# Designing a Minibinder Against FliW

Target, flagellar assembly factor FliW: MMTSNAIETTRFGSVEFDVQDVVSFRGGLLGFPDAERFIVLQHKEGSPFCWLQSVQLGDLAFLVIDPAHYVPTYAPEMPSEVASELELSEDSARLVYTIVTIPKGDPEGMTLNLAGPLLVNLDNRMAKQVVVEDHRYPIRYKVFEESKQGQPAA

Starting design, a 90-residue minibinder: MSEFERLMRIFRSVYGLMAKKYSKKTRRRLRRNEKKYEKAFEKEAKKYFKQDPKADLEEAIIDLIGAIIQYFREEEEEEDEEEEEEEEEQ

Predicted starting complex, target first:
Amino acid sequence: MMTSNAIETTRFGSVEFDVQDVVSFRGGLLGFPDAERFIVLQHKEGSPFCWLQSVQLGDLAFLVIDPAHYVPTYAPEMPSEVASELELSEDSARLVYTIVTIPKGDPEGMTLNLAGPLLVNLDNRMAKQVVVEDHRYPIRYKVFEESKQGQPAA
Amino acid sequence: MSEFERLMRIFRSVYGLMAKKYSKKTRRRLRRNEKKYEKAFEKEAKKYFKQDPKADLEEAIIDLIGAIIQYFREEEEEEDEEEEEEEEEQ
């Protein structure tokens, strides 16, 4: 039976997708509460960057990356109510993404939103943007700025 | 300055900034190999603008950052292999 759909997108043109690959964000994303259904598109084959493309709004997509590429010690405490909401257990397969902002014409100002990670339960494709209140994990974590407090190993 | 030339200047700046996040040993290797990776990226960037002459800088910047992340991953893997060899020899 037909299990795929298509959406016209601003960035990628017509994108066909399998409904089984749709990730459902409980309550949408911060600032976009009605945008709940997304697919994950690799930016390019082999790229660490992905696009979280709305299947409801073709002009809505977020650049995302696994924060471990820049903050290998990233380990925010996740509220227990989020785990219950996503039906996560200790054996659940999961992904963590962070939204990437690259200022126009200034890639040196690239930031990750470490305060609002996207937690995905891969077993059921339920997801949520989690609010993390931890001063180590700012909304605008500048990836390329020389960090005196976040010094890499010496 | 063309968009291509601007992209290559940005590559060098971002490469240097990202390298500072690594250990002194890894950082030395990354800086030693910078021209090699710059030339490899230049080759891909030329193909990019040839395939899409109207491409904006945003997508090229995403590709640039992604390429640097992968080059650094390759150097990190080589360093790990060298450390394993040194441990086996001791």

Every structure described here, and every gain, loss or neutral result, is a computer's estimate rather than a laboratory measurement.

## Helix 1 and helix 3 near the target's Y70 and H69

The first mutant is K21L/Y22M/I61M, built on the starting design, which serves as the current lead. It underperforms the lead in silico, and the lead stays. In the lead, K21 on the binder's helix 1 hydrogen-bonds to the backbone of the target's Y70, and I61 on helix 3 packs against the target's P107. Y22, in the loop after helix 1, has no lasting contact. The model finds no trustworthy placement for the mutant, so its new contacts can't be read. Losing the charged lysine may contribute, but three changes came together and none can be singled out.

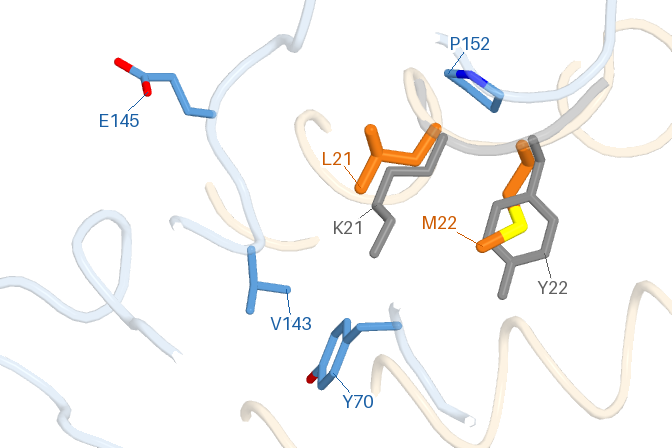
K21L/Y22M laid onto the earlier design's pose, near Y70, V143, E145 and P152 of the target; old side chains are gray, new ones orange and target residues blue. Here and below, any dashes link polar atoms that lie close in one sampled model; the text counts only contacts that most of the models share.

The next mutant is R73D, near the end of helix 3. It is expected to be a weaker binder, and the lead is kept. R73 hydrogen-bonds to the target's H69. Aspartate is shorter and reverses the charge, which probably removes that partnership, though the mutant's own pose is too uncertain to show it.

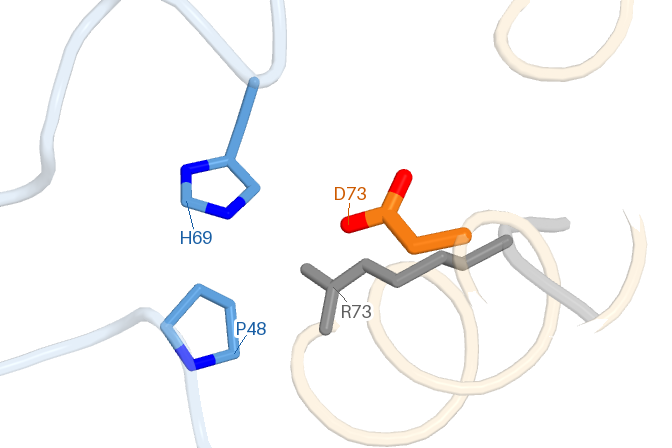
R73D, with P48 and H69 of the target.

K21W returns to helix 1, this time as a single change. Its predicted effect is neutral, so the lead does not move. The hydrogen bond from K21 to the backbone of Y70 disappears. In exchange, W21 packs on the target's V71, P72 and Y141 and hydrogen-bonds to Y141. The whole pose shifts: binder residues Y22 and L57 pick up contacts with P72 and P107, while I62 lets go of W51. A large aromatic side chain seems able to pay for the lost lysine contact, but not to improve on it.

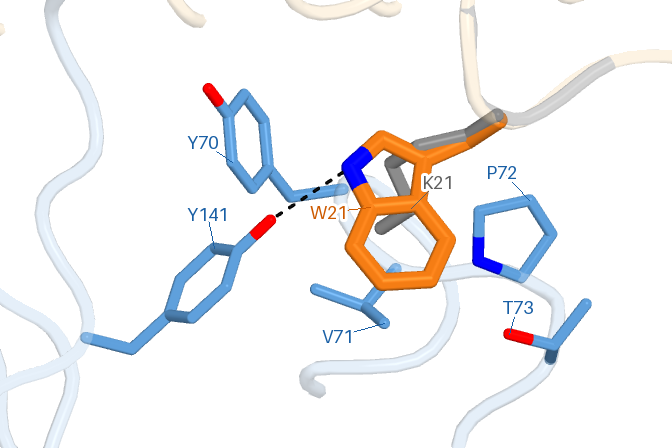
K21W, with the old binder laid onto the new pose, near Y70, V71, P72, T73 and Y141 of the target.

K21V tests a small side chain at the same place. It is predicted to diminish binding, and the lead stays. Valine has no polar group to replace lysine's hydrogen bond and lacks the bulk that gives tryptophan its new contacts, which may be why it fares worse than K21W. The mutant's pose isn't reliable enough to confirm this.

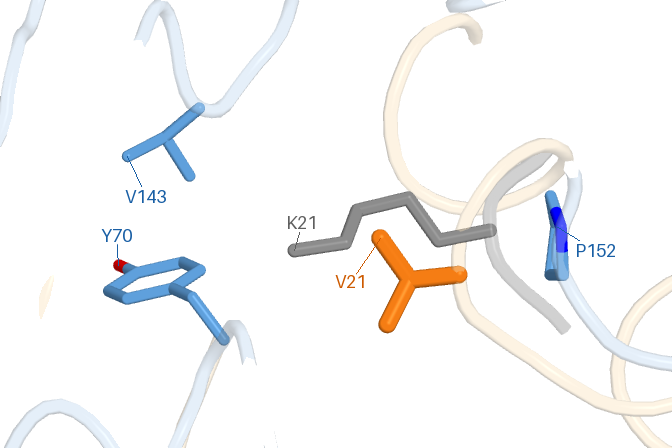
K21V laid onto the earlier design's pose, near Y70, V143 and P152 of the target.

Q70H lies on helix 3, facing the target's loop at G46. It performs about as well as the lead in silico and is not carried forward. Q70 hydrogen-bonds to the backbone of G46, whereas H70 has no lasting contact with the target. Since the contact vanishes at no predicted cost, that single bond probably carries little weight in this context.

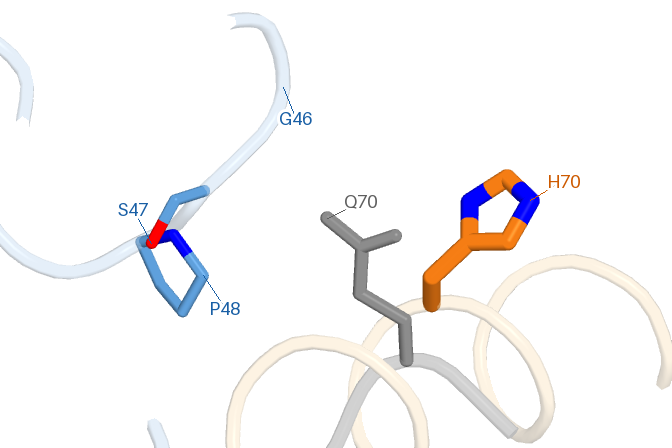
Q70H, with G46, S47 and P48 of the target.

## Helix 1 across the target's F144 and P107

L17Y changes a residue in the middle of helix 1. The predicted effect is negative, and the lead is unchanged. L17 packs on the target's E108 and F144. Tyrosine is larger and carries a polar hydroxyl, so it may not fit where leucine does. The model can't place the mutant with confidence, so this remains a guess.

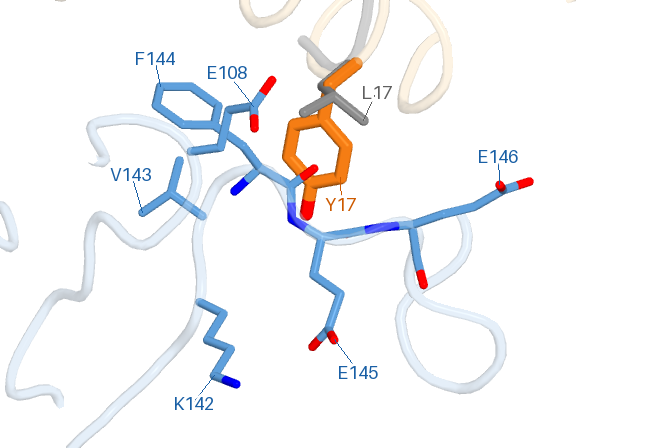
L17Y laid onto the earlier design's pose, near E108, K142, V143, F144, E145 and E146 of the target.

I10Y sits near the start of helix 1. It outperforms the lead in silico and becomes the current lead. I10 packs on the target's P107. Y10 keeps that contact and adds a hydrogen bond to the backbone of G105. Tyrosine likely suits this spot because it offers both an aromatic face for the proline and a polar group for the loop.

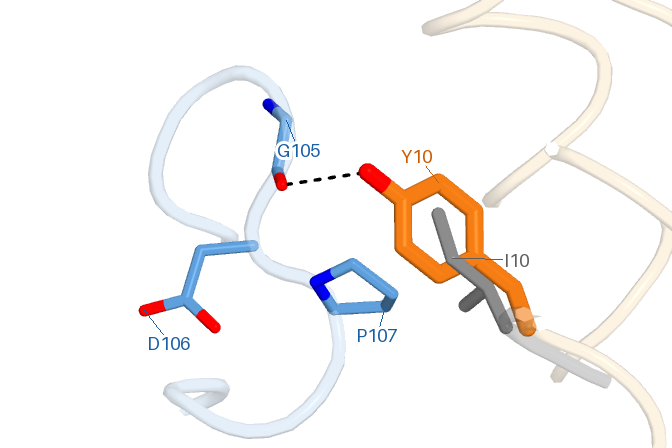
I10Y, with G105, D106 and P107 of the target.

Y10R changes the same position again. It is predicted to diminish binding by a wide margin, so Y10 remains in the lead. The contacts don't explain this. R10 still hydrogen-bonds to the backbone of G105 and still packs on P107, now touching G105 as well. Elsewhere, E58 gains a salt bridge with R11, I65 reaches P107 and R73 bonds to H69. It is a useful caution: a longer list of contacts is not the same as a better predicted binder.

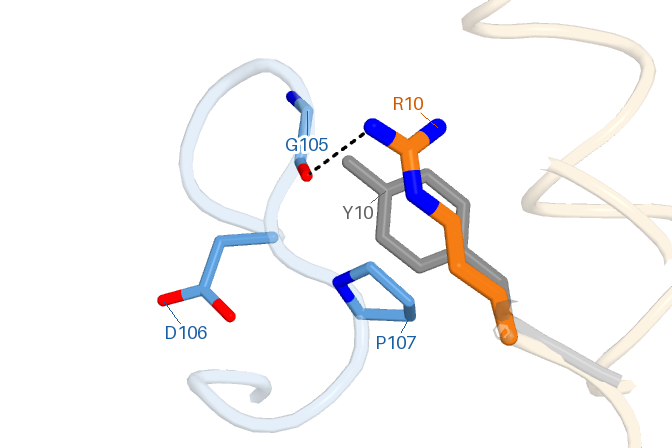
Y10R, with G105, D106 and P107 of the target.

## The target's R11, and the packing on helix 1

E59L replaces an acidic residue on helix 3. It is expected to be a weaker binder, and the lead is kept. E59 forms a salt bridge with the target's R11, while L59 packs on H43 instead. Leucine has no charge to offer the arginine, and its new contact apparently doesn't make up for that.

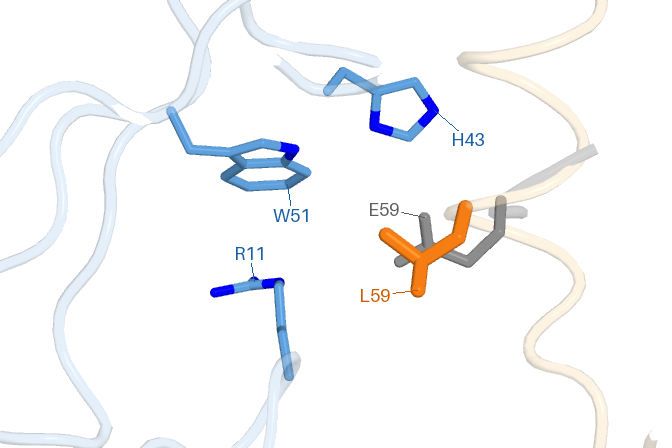
E59L, with R11, H43 and W51 of the target.

M18I is a change from one hydrophobic residue to another on helix 1. It underperforms the lead in silico, which stays in place. M18 packs on both Y70 and F144 of the target, but I18 touches only F144. Isoleucine is shorter than methionine, so it probably falls short of Y70. A hydrogen bond regained between R73 and H69 does not rescue the mutant.

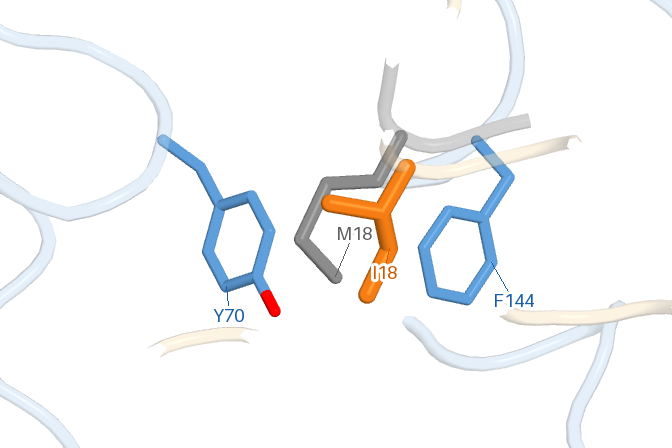
M18I, with Y70 and F144 of the target.

L17V comes back to the middle of helix 1 with a smaller side chain. The predicted effect is again negative, and L17 stays. V17 keeps its packing on F144 but loses E108. Beside L17Y, this suggests that leucine's size suits the site, with a larger residue and a smaller one both expected to do worse.

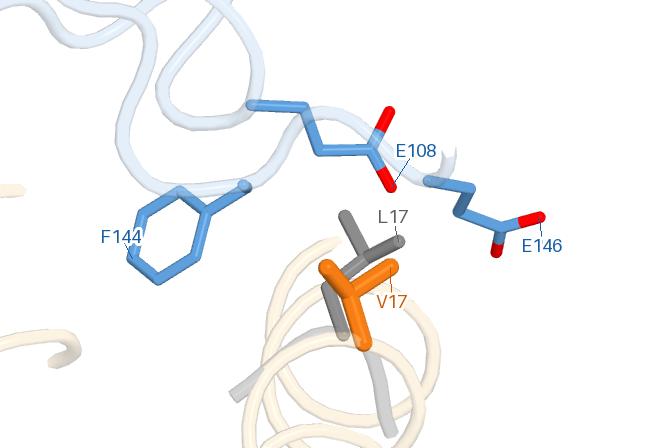
L17V, with E108, F144 and E146 of the target.

## Helix 3 against the target's K104 and G105

S13T/K20L/E58K changes two residues on helix 1 and one on helix 3. It is a far weaker binder by prediction, and the lead is retained. In the lead, S13 hydrogen-bonds to E108, K20 forms a salt bridge with E146, and E58 packs on K104 and hydrogen-bonds to the backbone of G105. K20L gives up a charge that matches E146, and E58K places a positive charge where the target already has K104. Either could hurt, but the set can't be untangled, and the mutant has no dependable pose.

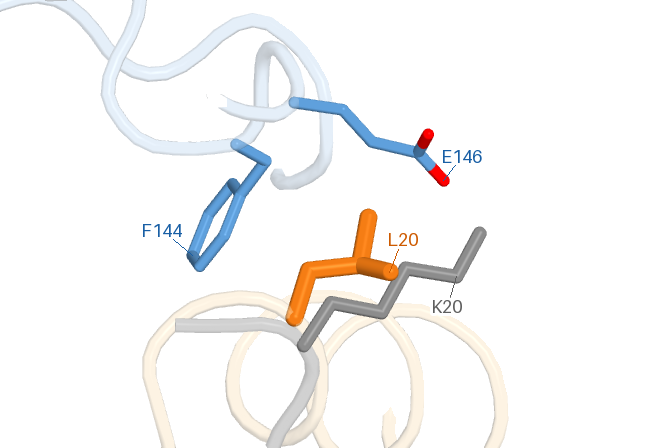
K20L laid onto the earlier design's pose, near F144 and E146 of the target.

Y10F/S13G/I65M touches both helices. It too falls far below the lead in silico, and nothing is carried forward. Y10 and S13 supply hydrogen bonds, to the backbone of G105 and to E108, and neither phenylalanine nor glycine has a side chain that can replace them. I65 packs on F49 and M110. Lost polar contacts are a plausible cause, but the mutant's placement is unclear and the three changes can't be separated.

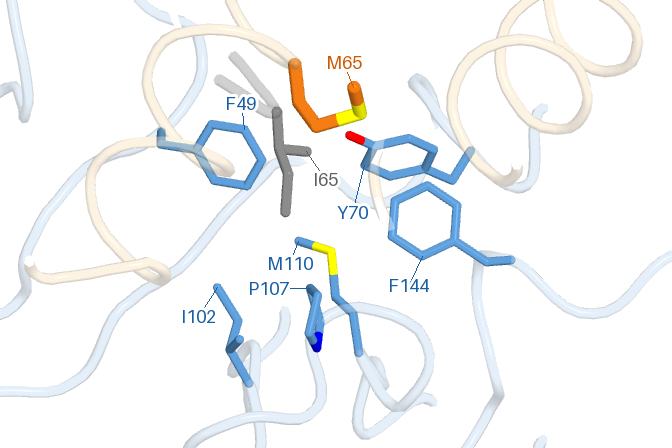
I65M, with F49, Y70, I102, P107, M110 and F144 of the target.

E58A examines position 58 by itself. It is expected to be a weaker binder, and E58 stays in the lead. Alanine keeps no lasting contact with the target, so the packing on K104 and the bond to the backbone of G105 are both gone. D63 now packs on K44 and R73 bonds to H69, yet these gains don't compensate. An acidic residue beside a lysine is a sensible match, and losing it probably matters.

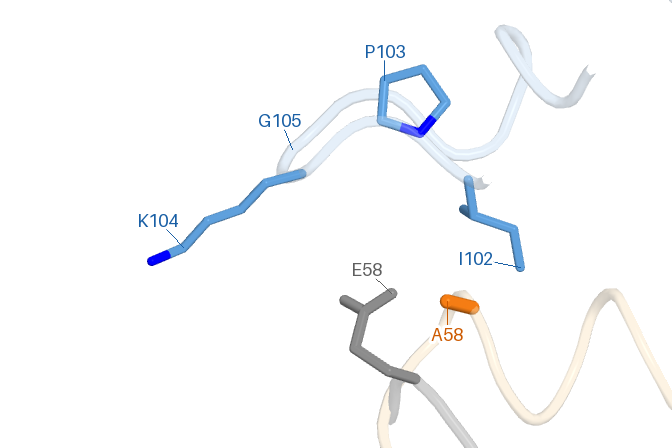
E58A, with I102, P103, K104 and G105 of the target.

## The G46 loop and the hydrophobic centre

Q70N revisits the end of helix 3. It is predicted to boost binding and becomes the current lead. In the lead it replaces, Q70 makes only marginal contact with G46; N70 hydrogen-bonds to that residue's backbone, and I69 next door gains packing on F49. The shorter amide may suit the loop better. Because Q70H lost its contact here without penalty, the bond alone may not be the full explanation.

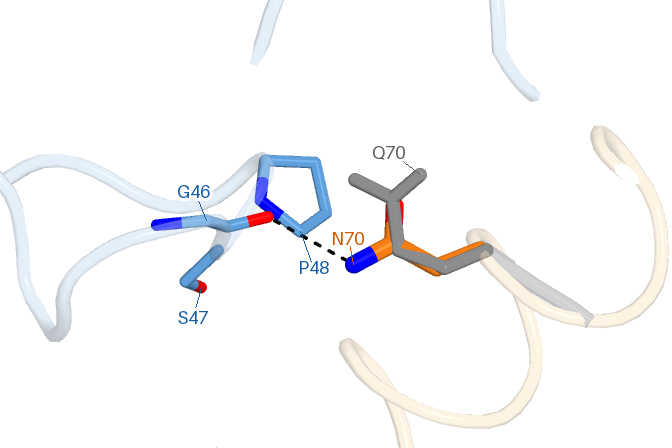
Q70N, with G46, S47 and P48 of the target.

K21N/I65L/I69V combines one change on helix 1 with two on helix 3. It outperforms the lead in silico, and all three changes are carried forward. N21 nearly loses touch with V143, whose backbone K21 had been hydrogen-bonding. V69 gives up F49 but keeps P48, H69 and Y70. L65 goes the other way: beyond F49 and M110 it now packs on I102, P107 and F144, and its own backbone hydrogen-bonds to Y70. That broader hydrophobic packing is the likeliest source of the gain, though no single-change mutant confirms it.

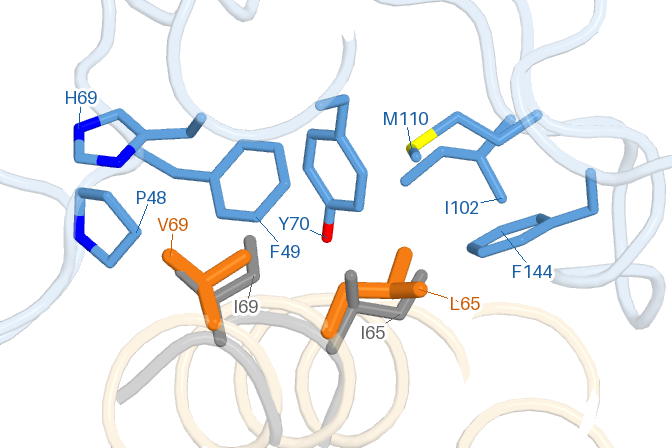
I65L/I69V, with P48, F49, H69, Y70, I102, M110 and F144 of the target.

V14A/L17A/E59D trims three side chains at once. It is predicted to diminish binding severely, and the lead stands. V14 packs on P107 and F144, but A14 has only a faint contact with F144. A17 keeps F144 and loses E108. D59 holds the salt bridge with R11 and adds packing on H43, while E58 loses both K104 and G105. Lost hydrophobic bulk on helix 1 is a reasonable suspect, though the changes were made together.

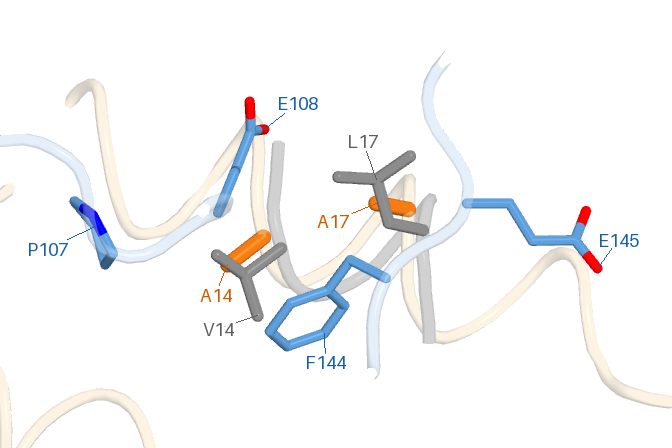
V14A/L17A, with P107, E108, F144 and E145 of the target.

## The final design

The overall best is the lead that carries I10Y, K21N, I65L, I69V and Q70N, and it is predicted to bind far better than the starting design.

Final design: MSEFERLMRYFRSVYGLMAKNYSKKTRRRLRRNEKKYEKAFEKEAKKYFKQDPKADLEEAIIDLLGAIVNYFREEEEEEDEEEEEEEEEQ

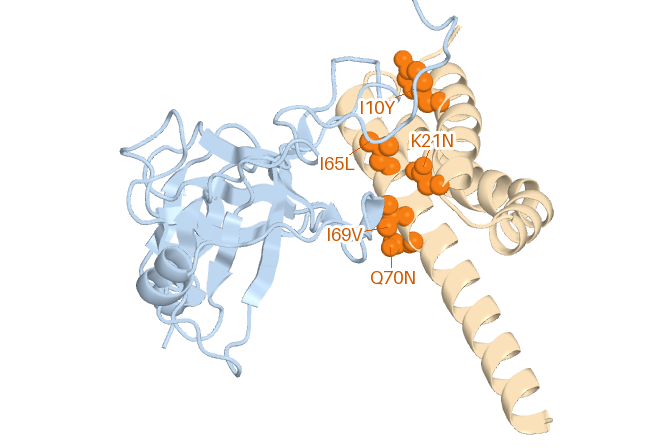
The whole final complex, with the target in pale blue, the binder in pale orange, and the side chains that differ from the start as orange spheres.

## What this target wants from a binder

The predictions favor a hydrophobic stripe on helix 1, facing F144 and P107. Position 17 wants leucine: tyrosine and valine each do worse alone, and alanine appears only in a losing combination. Position 18 prefers methionine to isoleucine. V14 packs on the same surface, but it was never tested by itself. At position 10, tyrosine is favored over isoleucine and strongly over arginine.

Helix 3 needs acidic residues at its edge. Glutamate at 58 serves K104 and G105, and glutamate at 59 pairs with R11; removing either charge alone is predicted to hurt. D63, which pairs with K44 and H43, was never changed, so its importance is only inferred from its contacts. The same is true of I62, which packs among H43, F49, W51 and L63.

At position 65 leucine makes the widest hydrophobic contact, and at 69 valine is tolerated, but both rest on one combined mutant. Position 70 favors asparagine, near G46. Position 21 is more forgiving: tryptophan is neutral, asparagine sits in the best design, and valine does worse. S13 bonds to E108, but it changed only alongside other residues, so its own value is unsettled.

What to avoid, on these predictions, is a negative charge at 73, a neutral side chain at 58 or 59, and arginine at 10. It is also unwise to judge a design by its number of contacts alone.